# A nanobody against a Variovorax DUF7227 protein

Our starting design is a nanobody that sits across helices and arginine-rich loops of its target, a DUF7227 domain-containing protein from Variovorax. All structures here are predicted, and every binding outcome is computed from them rather than measured.

The target: MVRVSRNRKTGPIPVTTTSANSCPPTCGFKGNGCYAQSGPLAIHWKCVSEGRRGYSFDELLLEISTLRRHALWRHNQAGDLTPEAPGVIDGRKLTRLAMANRGRRGFTYTHYLPTPANRIAIRQANRLGFTVNLSAESLRQADEYLDHGVAPVVVVLPPSAVKATRTPAGRHVIVCPASTGNADCLNCGICQQRDRTSIVGFPAHGSGAKRVEAIFFKEVRP

The starting nanobody, numbered sequentially along the chain: QVQLVESGGGLVQAGGSLRLSCAASGFTDGIVFMNWFRRAPGKEREFVAAIRSEDGLLFYTDSVQGRFTISRDHAKNTVSLQMNSLRPEDTAVYYCAALYRSSDTLRMYWGQGTRVTVSA

The two are predicted to dock like this:
């Protein structure tokens, strides 16, 4: 199933989706809206093999390359980066993705642990200008992740957190401006800033919010 | 006025090599990719290889990685596909294509295709 970003905080930017995992939003036109059916020749990037099976990793890279220079876009394949083994990022694919993004402003979030191998892959992507944010589940983990010096960091916050705060190591945590209704990702762009030192906090929703709240108040209360 | 003309197709035995060529004319600027696609008998057209105009970045579908090489000759305004270690599964009509950007509009231009047959 193709999904357009329904998160109003993200705004109207190109995204890849986890559940879409195979189909870009642009492939809904096979047979009637695709130039392949109406023109002298087909437009491949839109609809040659649409559906959940029709898109290879390289076809995704071709779509990224059609973005205008400096275009902001968000990558979110299967909620995370392509693995080569359980818990291990495919560093070659991540580097190729970062190369395809060159001249654009792509960003993503990862829950892969920053093991030594994963740090190499993530650092290389960030150096190439594809911003990979490490997703921390606590303020202490956010400090640990920043100590590696390979990526910018985001953290989950309790739903009640509406103010900027600091980690135990004294690092600034900024509440995502899109979460307060003051911006969307198109207007904000902070998650794409690979060299930022501020941590971006996202208020939790749903069933996980209580756990997040308990961890948070343990870390900031004496 | 934009035209793409393929050449170099033919019959080759498995394990053999073939070089396809595509002459591009009528393009001044705005080409994003030069591409090769193929259509096997009874199948849909599929991506094979591309070269990005702005920096020469190369793309290949998984089944041809390490066997096929796309290249561009700026002096002759041609794009080529060197196909090595050919398999019967590579039998298809091969199309040269150009993805062209004009303003905010993207359009794919296609050649007429050249037939490649790989015998067992």

The binder's Phe33, Phe47 and Phe59 gather around target Leu62. CDR2 reaches toward target Arg69, Arg102 and Arg104, while CDR3 covers target Thr66 and Arg68. Each step modifies the best design so far, which we call the reference.

## The polar side of CDR2

We begin with p.Asp55Glu, at an aspartate that forms a salt bridge with target Arg102. According to the prediction, this variant binds far worse than the reference. It cannot be placed reliably on the target. The charge is unchanged, so glutamate's extra length may be the problem.

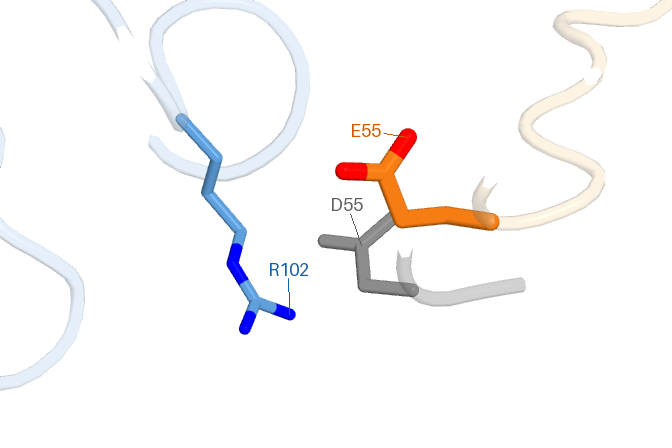
Binder p.Asp55Glu beside target Arg102, with the old side chain gray, the new one orange and target residues blue. Throughout, dashed lines are the polar contacts of just the one model drawn; the discussion ignores those that don't recur across predictions.

Next come p.Arg52Trp and p.Leu106Trp. Arg52 hydrogen-bonds to target Ser65 and the backbone of target Met99 and Ala100; Leu106 rests against target Thr66. There is reason to expect that the pair makes binding much weaker. No dependable arrangement emerges. Lost hydrogen bonds or added bulk at either position could be responsible.

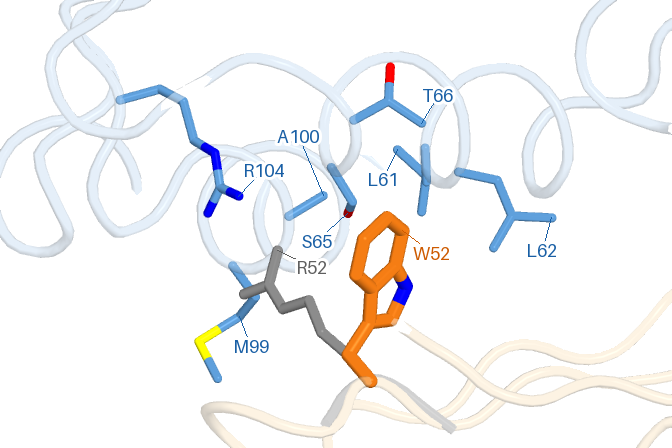
Binder p.Arg52Trp, laid onto the reference pose, near target Ser65, Met99 and Ala100.

Now take p.Arg52Lys with p.Arg101Tyr. The first alters that same hydrogen-bond donor, while Arg101 bonds to target Thr66's backbone and lies against target Arg68. So altered, the binder is predicted to bind far less readily, and its placement is uncertain. Lysine may lack the spread of donors that arginine offers, though either substitution could be at fault.

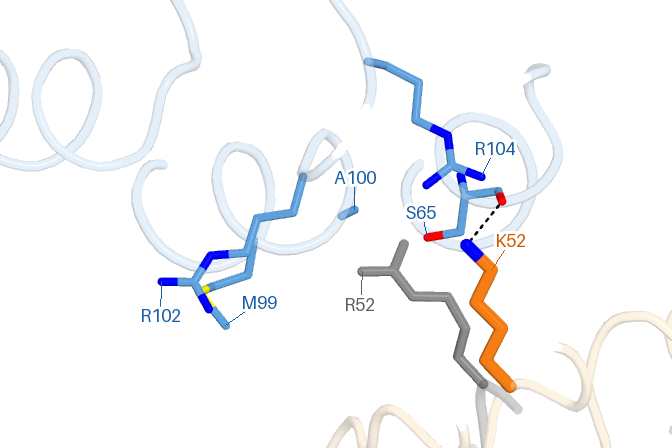
Binder p.Arg52Lys near target Ser65, Met99 and Ala100.

## The base of CDR3 and the target helices

With p.Tyr109Ser, we change a residue that has no lasting target contact. If this substitution is made, the binder is expected to bind about equally well, so the reference stays. Serine makes no lasting contact either, which may explain the indifference, although the pose shifts and binder Arg101's charge approaches target Arg68.

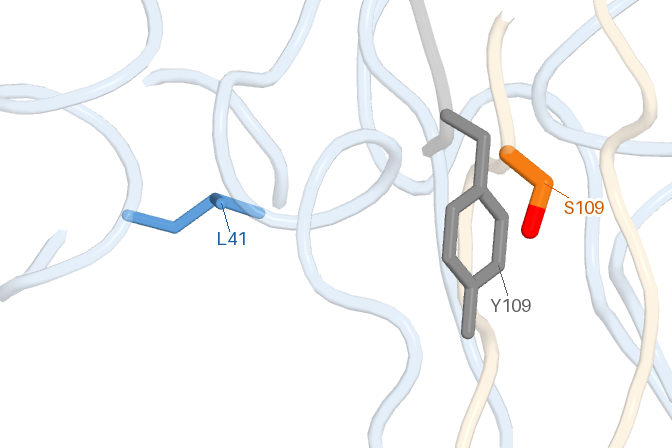
Binder p.Tyr109Ser with target Leu41.

Consider p.Phe59Met with p.Met108Arg. Phe59 touches target Leu61 and Leu62, and Met108 touches target His44. Carrying both, the design is predicted to be a stronger binder, and it becomes the reference. Met59 keeps the Leu62 contact, while Arg108 has no steady partner. The pose shifts, bringing binder Phe47 and Thr61 to target Asp58 and binder Tyr60's backbone to target Arg96. These framework contacts may supply the gain, but we cannot credit either substitution alone.

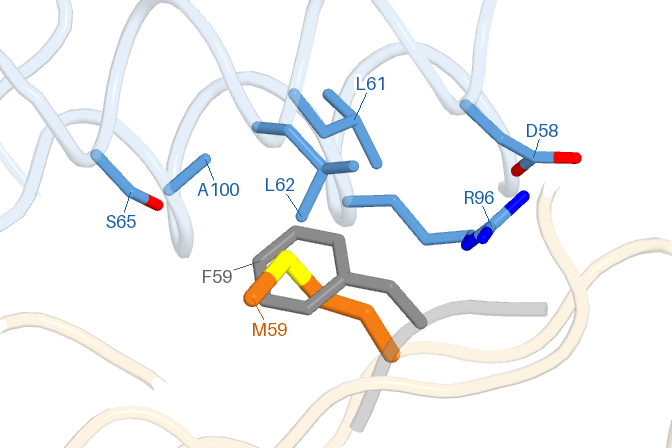
Binder p.Phe59Met near target Asp58, Leu61 and Leu62.

We then pair p.Arg52His with p.Leu99Gln. Arg52 still bonds to target Ser65 and the target backbone, and Leu99 leans on target Thr66. According to the prediction, this variant binds far worse than the reference. It finds no convincing position, perhaps because histidine is too short for those bonds, although glutamine may contribute.

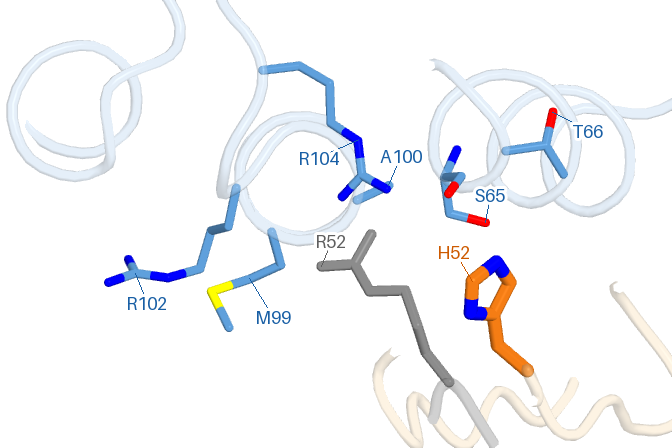
Binder p.Arg52His near target Ser65, Met99 and Ala100.

The substitutions p.Met59Lys and p.Leu106Tyr replace contacts with target Leu62 and Thr66, respectively. There is reason to expect that they make binding weaker. The binder sits differently: Lys59 touches target Asp58, Leu61 and Leu62 but nears the positive target Arg96, and Tyr106 meets target Met1, Arg53 and Tyr55. Repulsion and the move away from Thr66 may outweigh these new contacts.

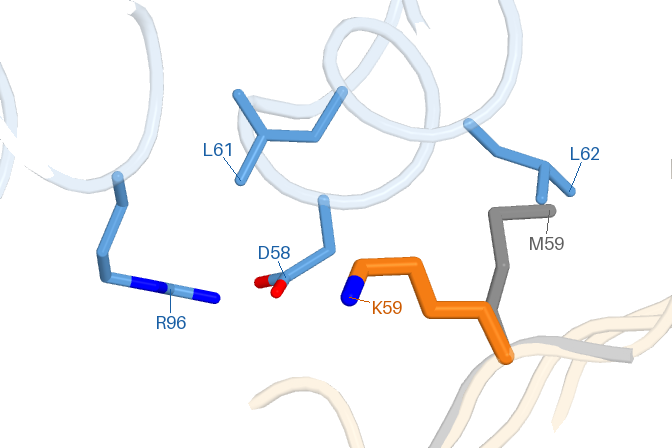
Binder p.Met59Lys near target Asp58, Leu62 and Arg96, with the old binder laid onto the new pose.

## CDR3 over target Thr66 and Arg68

Here we combine p.Arg101Ala and p.Ser103Asp. Arg101 engages target Thr66 and Arg68, and Ser103's backbone bonds to that same arginine. With these changes, the modelled binder binds far less readily. No trustworthy pose remains. Alanine cannot reach as arginine does, and the added acid apparently fails to compensate or does harm itself.

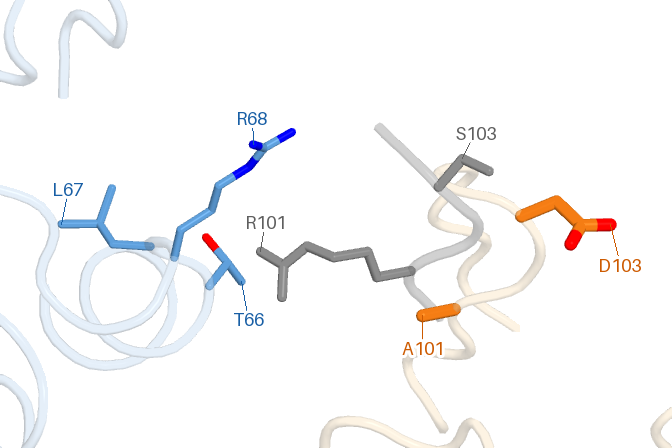
Binder p.Arg101Ala and p.Ser103Asp near target Thr66 and Arg68.

Now p.Leu99Asp changes the leucine lying against target Thr66. If it is made, the binder is expected to bind far worse, with no settled position. A plausible reason is the cost of burying a charge among the neighbours this position has in the current reference.

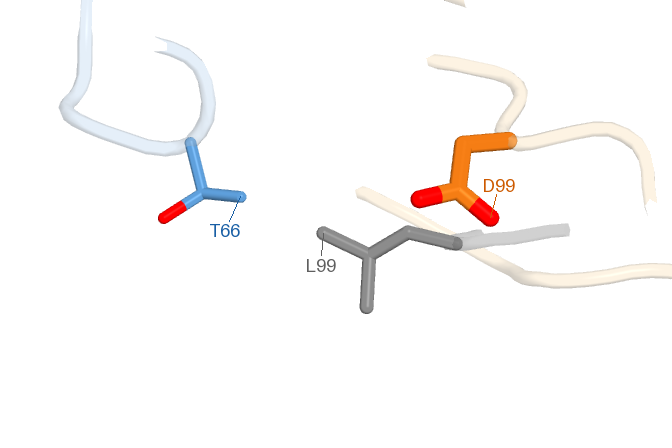
Binder p.Leu99Asp beside target Thr66.

## CDR2 and the neighbouring CDR1

Turn to p.Glu54Asp, at a glutamate that forms salt bridges with target Arg69 and Arg104. Carrying it, the design is predicted to be a stronger binder and becomes the reference. Both bridges persist, binder Arg52 settles against target Ser65, and binder Met59 leaves target Leu62. The shorter acid may let the loop sit more snugly.

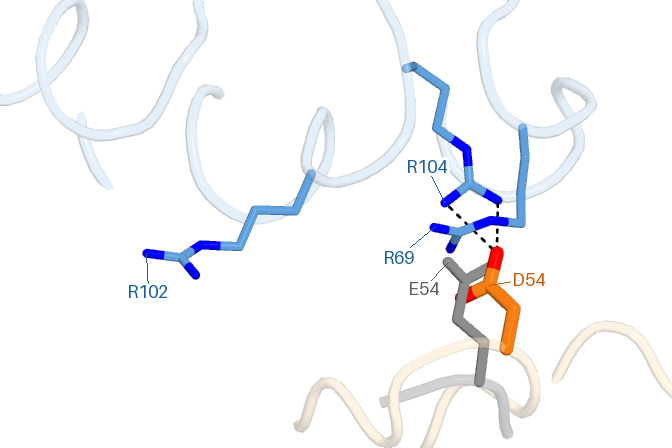
Binder p.Glu54Asp near target Arg69, Arg102 and Arg104.

Next, p.Asn35Trp accompanies p.Arg52His. Asn35 only grazes target Leu62, while Arg52 now bonds to target Ser65 and the backbone of target Ala100 and Arg102. According to the prediction, this variant binds far worse. Its placement is unresolved; histidine may again fall short, or tryptophan may crowd the interface.

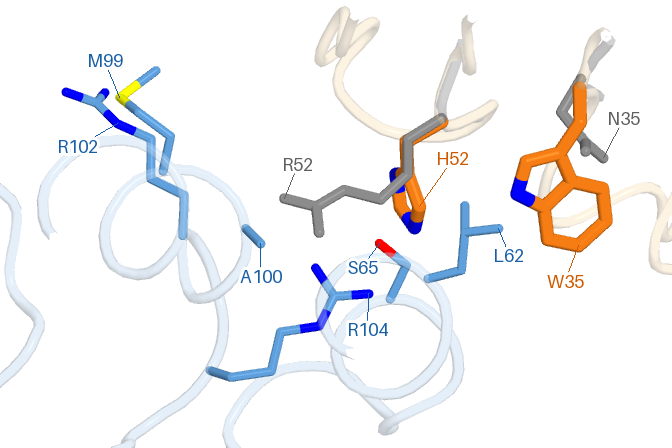
Binder p.Asn35Trp and p.Arg52His, laid onto the reference pose, near target Leu62, Ser65 and Ala100.

We now combine p.Phe33Leu and p.Leu99Asp. Phe33 contacts target Leu62 and Ser65, and Leu99 contacts target Thr66. There is reason to expect stronger binding, and this variant becomes the reference. Leu33 touches target Ser65 and joins binder Val32 and Asp99 around Thr66. Binder Arg52 switches its Ser65 hydrogen bond to the backbone, and binder Asp54 presses against target Arg69.

Recall that Asp99 alone fares very badly. The smaller Leu33 may help accommodate it, although this background also includes Asp54.

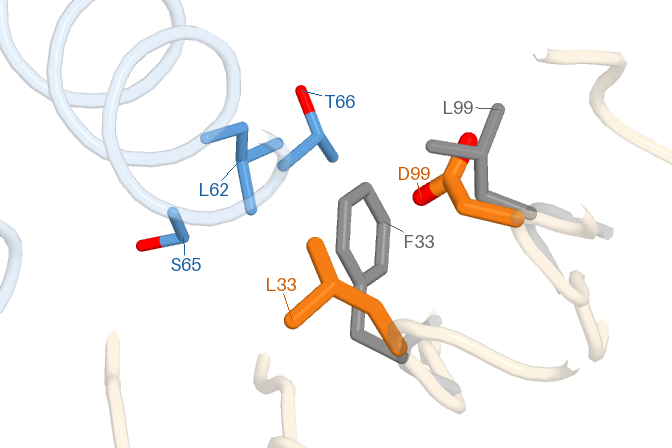
Binder p.Phe33Leu and p.Leu99Asp near target Leu62, Ser65 and Thr66.

With p.Asp54Pro and p.Asp55Arg, we replace the acids paired with target Arg69, Arg104 and Arg102. The binder is now predicted to bind far less readily. Pro54 holds no steady contact, and Arg55 brings positive charge near target Arg69. New hydrophobic contacts elsewhere apparently cannot make up for the lost salt bridges.

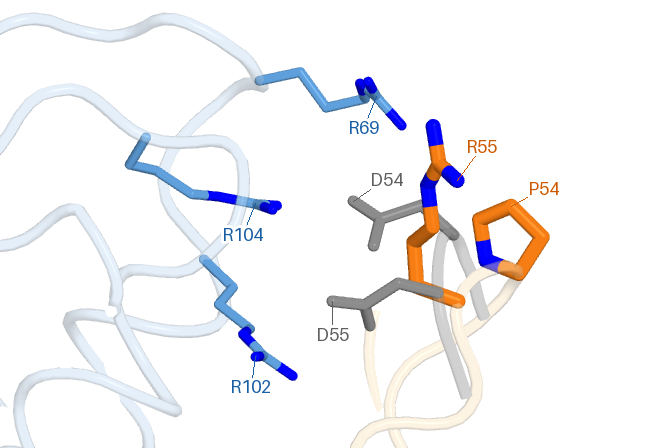
Binder p.Asp54Pro and p.Asp55Arg near target Arg69, Arg102 and Arg104.

## The side chains around target Thr66

Take p.Arg101Tyr alone. Arg101 bonds to target Thr66's backbone and lies along target Arg68, close to that residue's charge and to target Arg3. If this substitution is made, the binder is expected to bind about equally well, so the reference keeps arginine. Tyrosine preserves both the bond and the packing, suggesting that these matter more than charge.

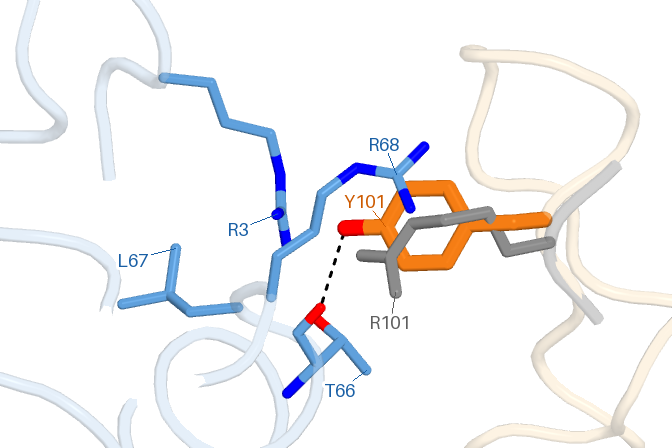
Binder p.Arg101Tyr near target Arg3, Thr66 and Arg68.

Then come p.Asp55Ser and p.Arg101Gly, at the bridge to target Arg102 and the contacts just described. Carrying both, the design is predicted to be a far weaker binder, and no reliable complex appears. Serine lacks the charge and glycine the side chain, so either loss could matter.

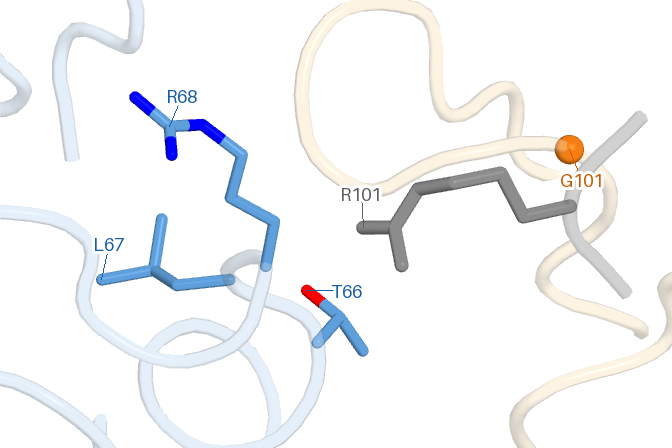
Binder p.Arg101Gly near target Thr66 and Arg68.

We pair p.Leu33Phe with p.Leu106Tyr. Both leucines touch target Thr66, and Leu33 also meets target Ser65. According to the prediction, this variant binds far worse, without a clear pose. The rings may crowd this patch, and Phe33 again coincides with Asp99, but the effects cannot be separated.

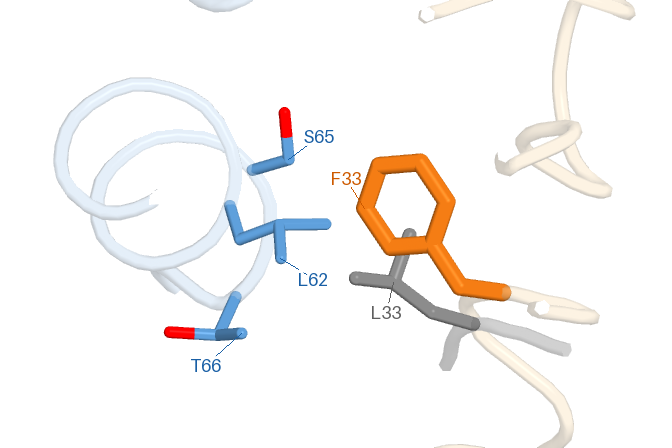
Binder p.Leu33Phe near target Leu62, Ser65 and Thr66.

The substitutions p.Val32Ser and p.Asp99Ser also change residues resting on target Thr66. There is reason to expect that they make binding weaker. Ser32 loses steady contact, Ser99 only brushes Thr66, and binder Arg52 loses its bond to target Ser65's backbone. The small serines probably leave this patch underfilled.

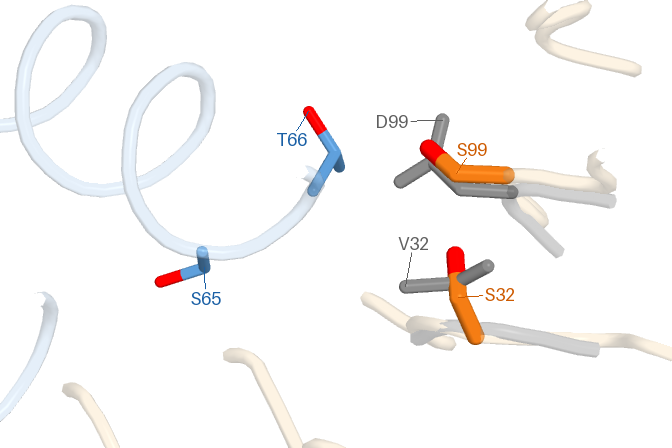
Binder p.Val32Ser and p.Asp99Ser near target Ser65 and Thr66.

## The whole interface

The best design in the series carries p.Phe33Leu, p.Glu54Asp, p.Phe59Met, p.Leu99Asp and p.Met108Arg. It is predicted to bind far better than the start, with a confidently modelled interface.

Its sequence: QVQLVESGGGLVQAGGSLRLSCAASGFTDGIVLMNWFRRAPGKEREFVAAIRSDDGLLMYTDSVQGRFTISRDHAKNTVSLQMNSLRPEDTAVYYCAADYRSSDTLRRYWGQGTRVTVSA

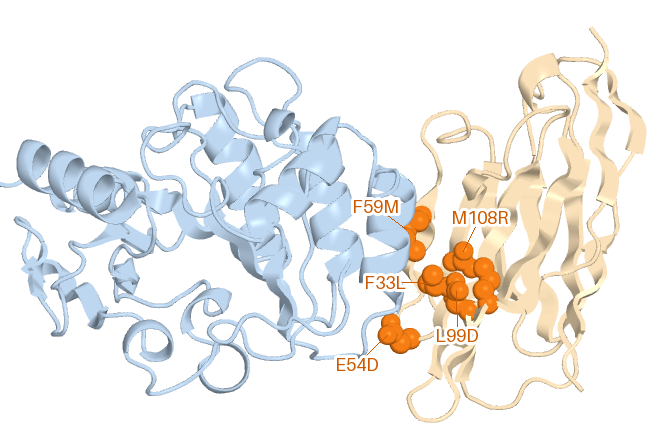
The final complex, with the target pale blue, the binder pale orange and side chains that differ from the start as orange spheres.

So what does this target want? In CDR2, the predictions favor short acids at binder positions 54 and 55, facing target Arg69, Arg102 and Arg104. They also favor keeping binder Arg52 to hydrogen-bond with the target backbone, though it is never replaced alone.

Around target Thr66, they favor modest aliphatic side chains, the binder's Val32, Leu33 and Leu106, with Asp99 doing well only alongside Leu33 and Asp54. Binder position 101 suits a long side chain that both packs and donates a hydrogen bond, either arginine or tyrosine. Binder Met59 rests on target Ser65, while binder Asp104 pairs with target Arg68 and binder Asp62 with target Arg92 and Arg96, though neither acid is varied here.

The predictions argue against lengthening or removing the CDR2 acids and, on the evidence of paired substitutions, against lysine at binder position 59, aromatic rings at 106, and very small side chains at 32, 99 and 101.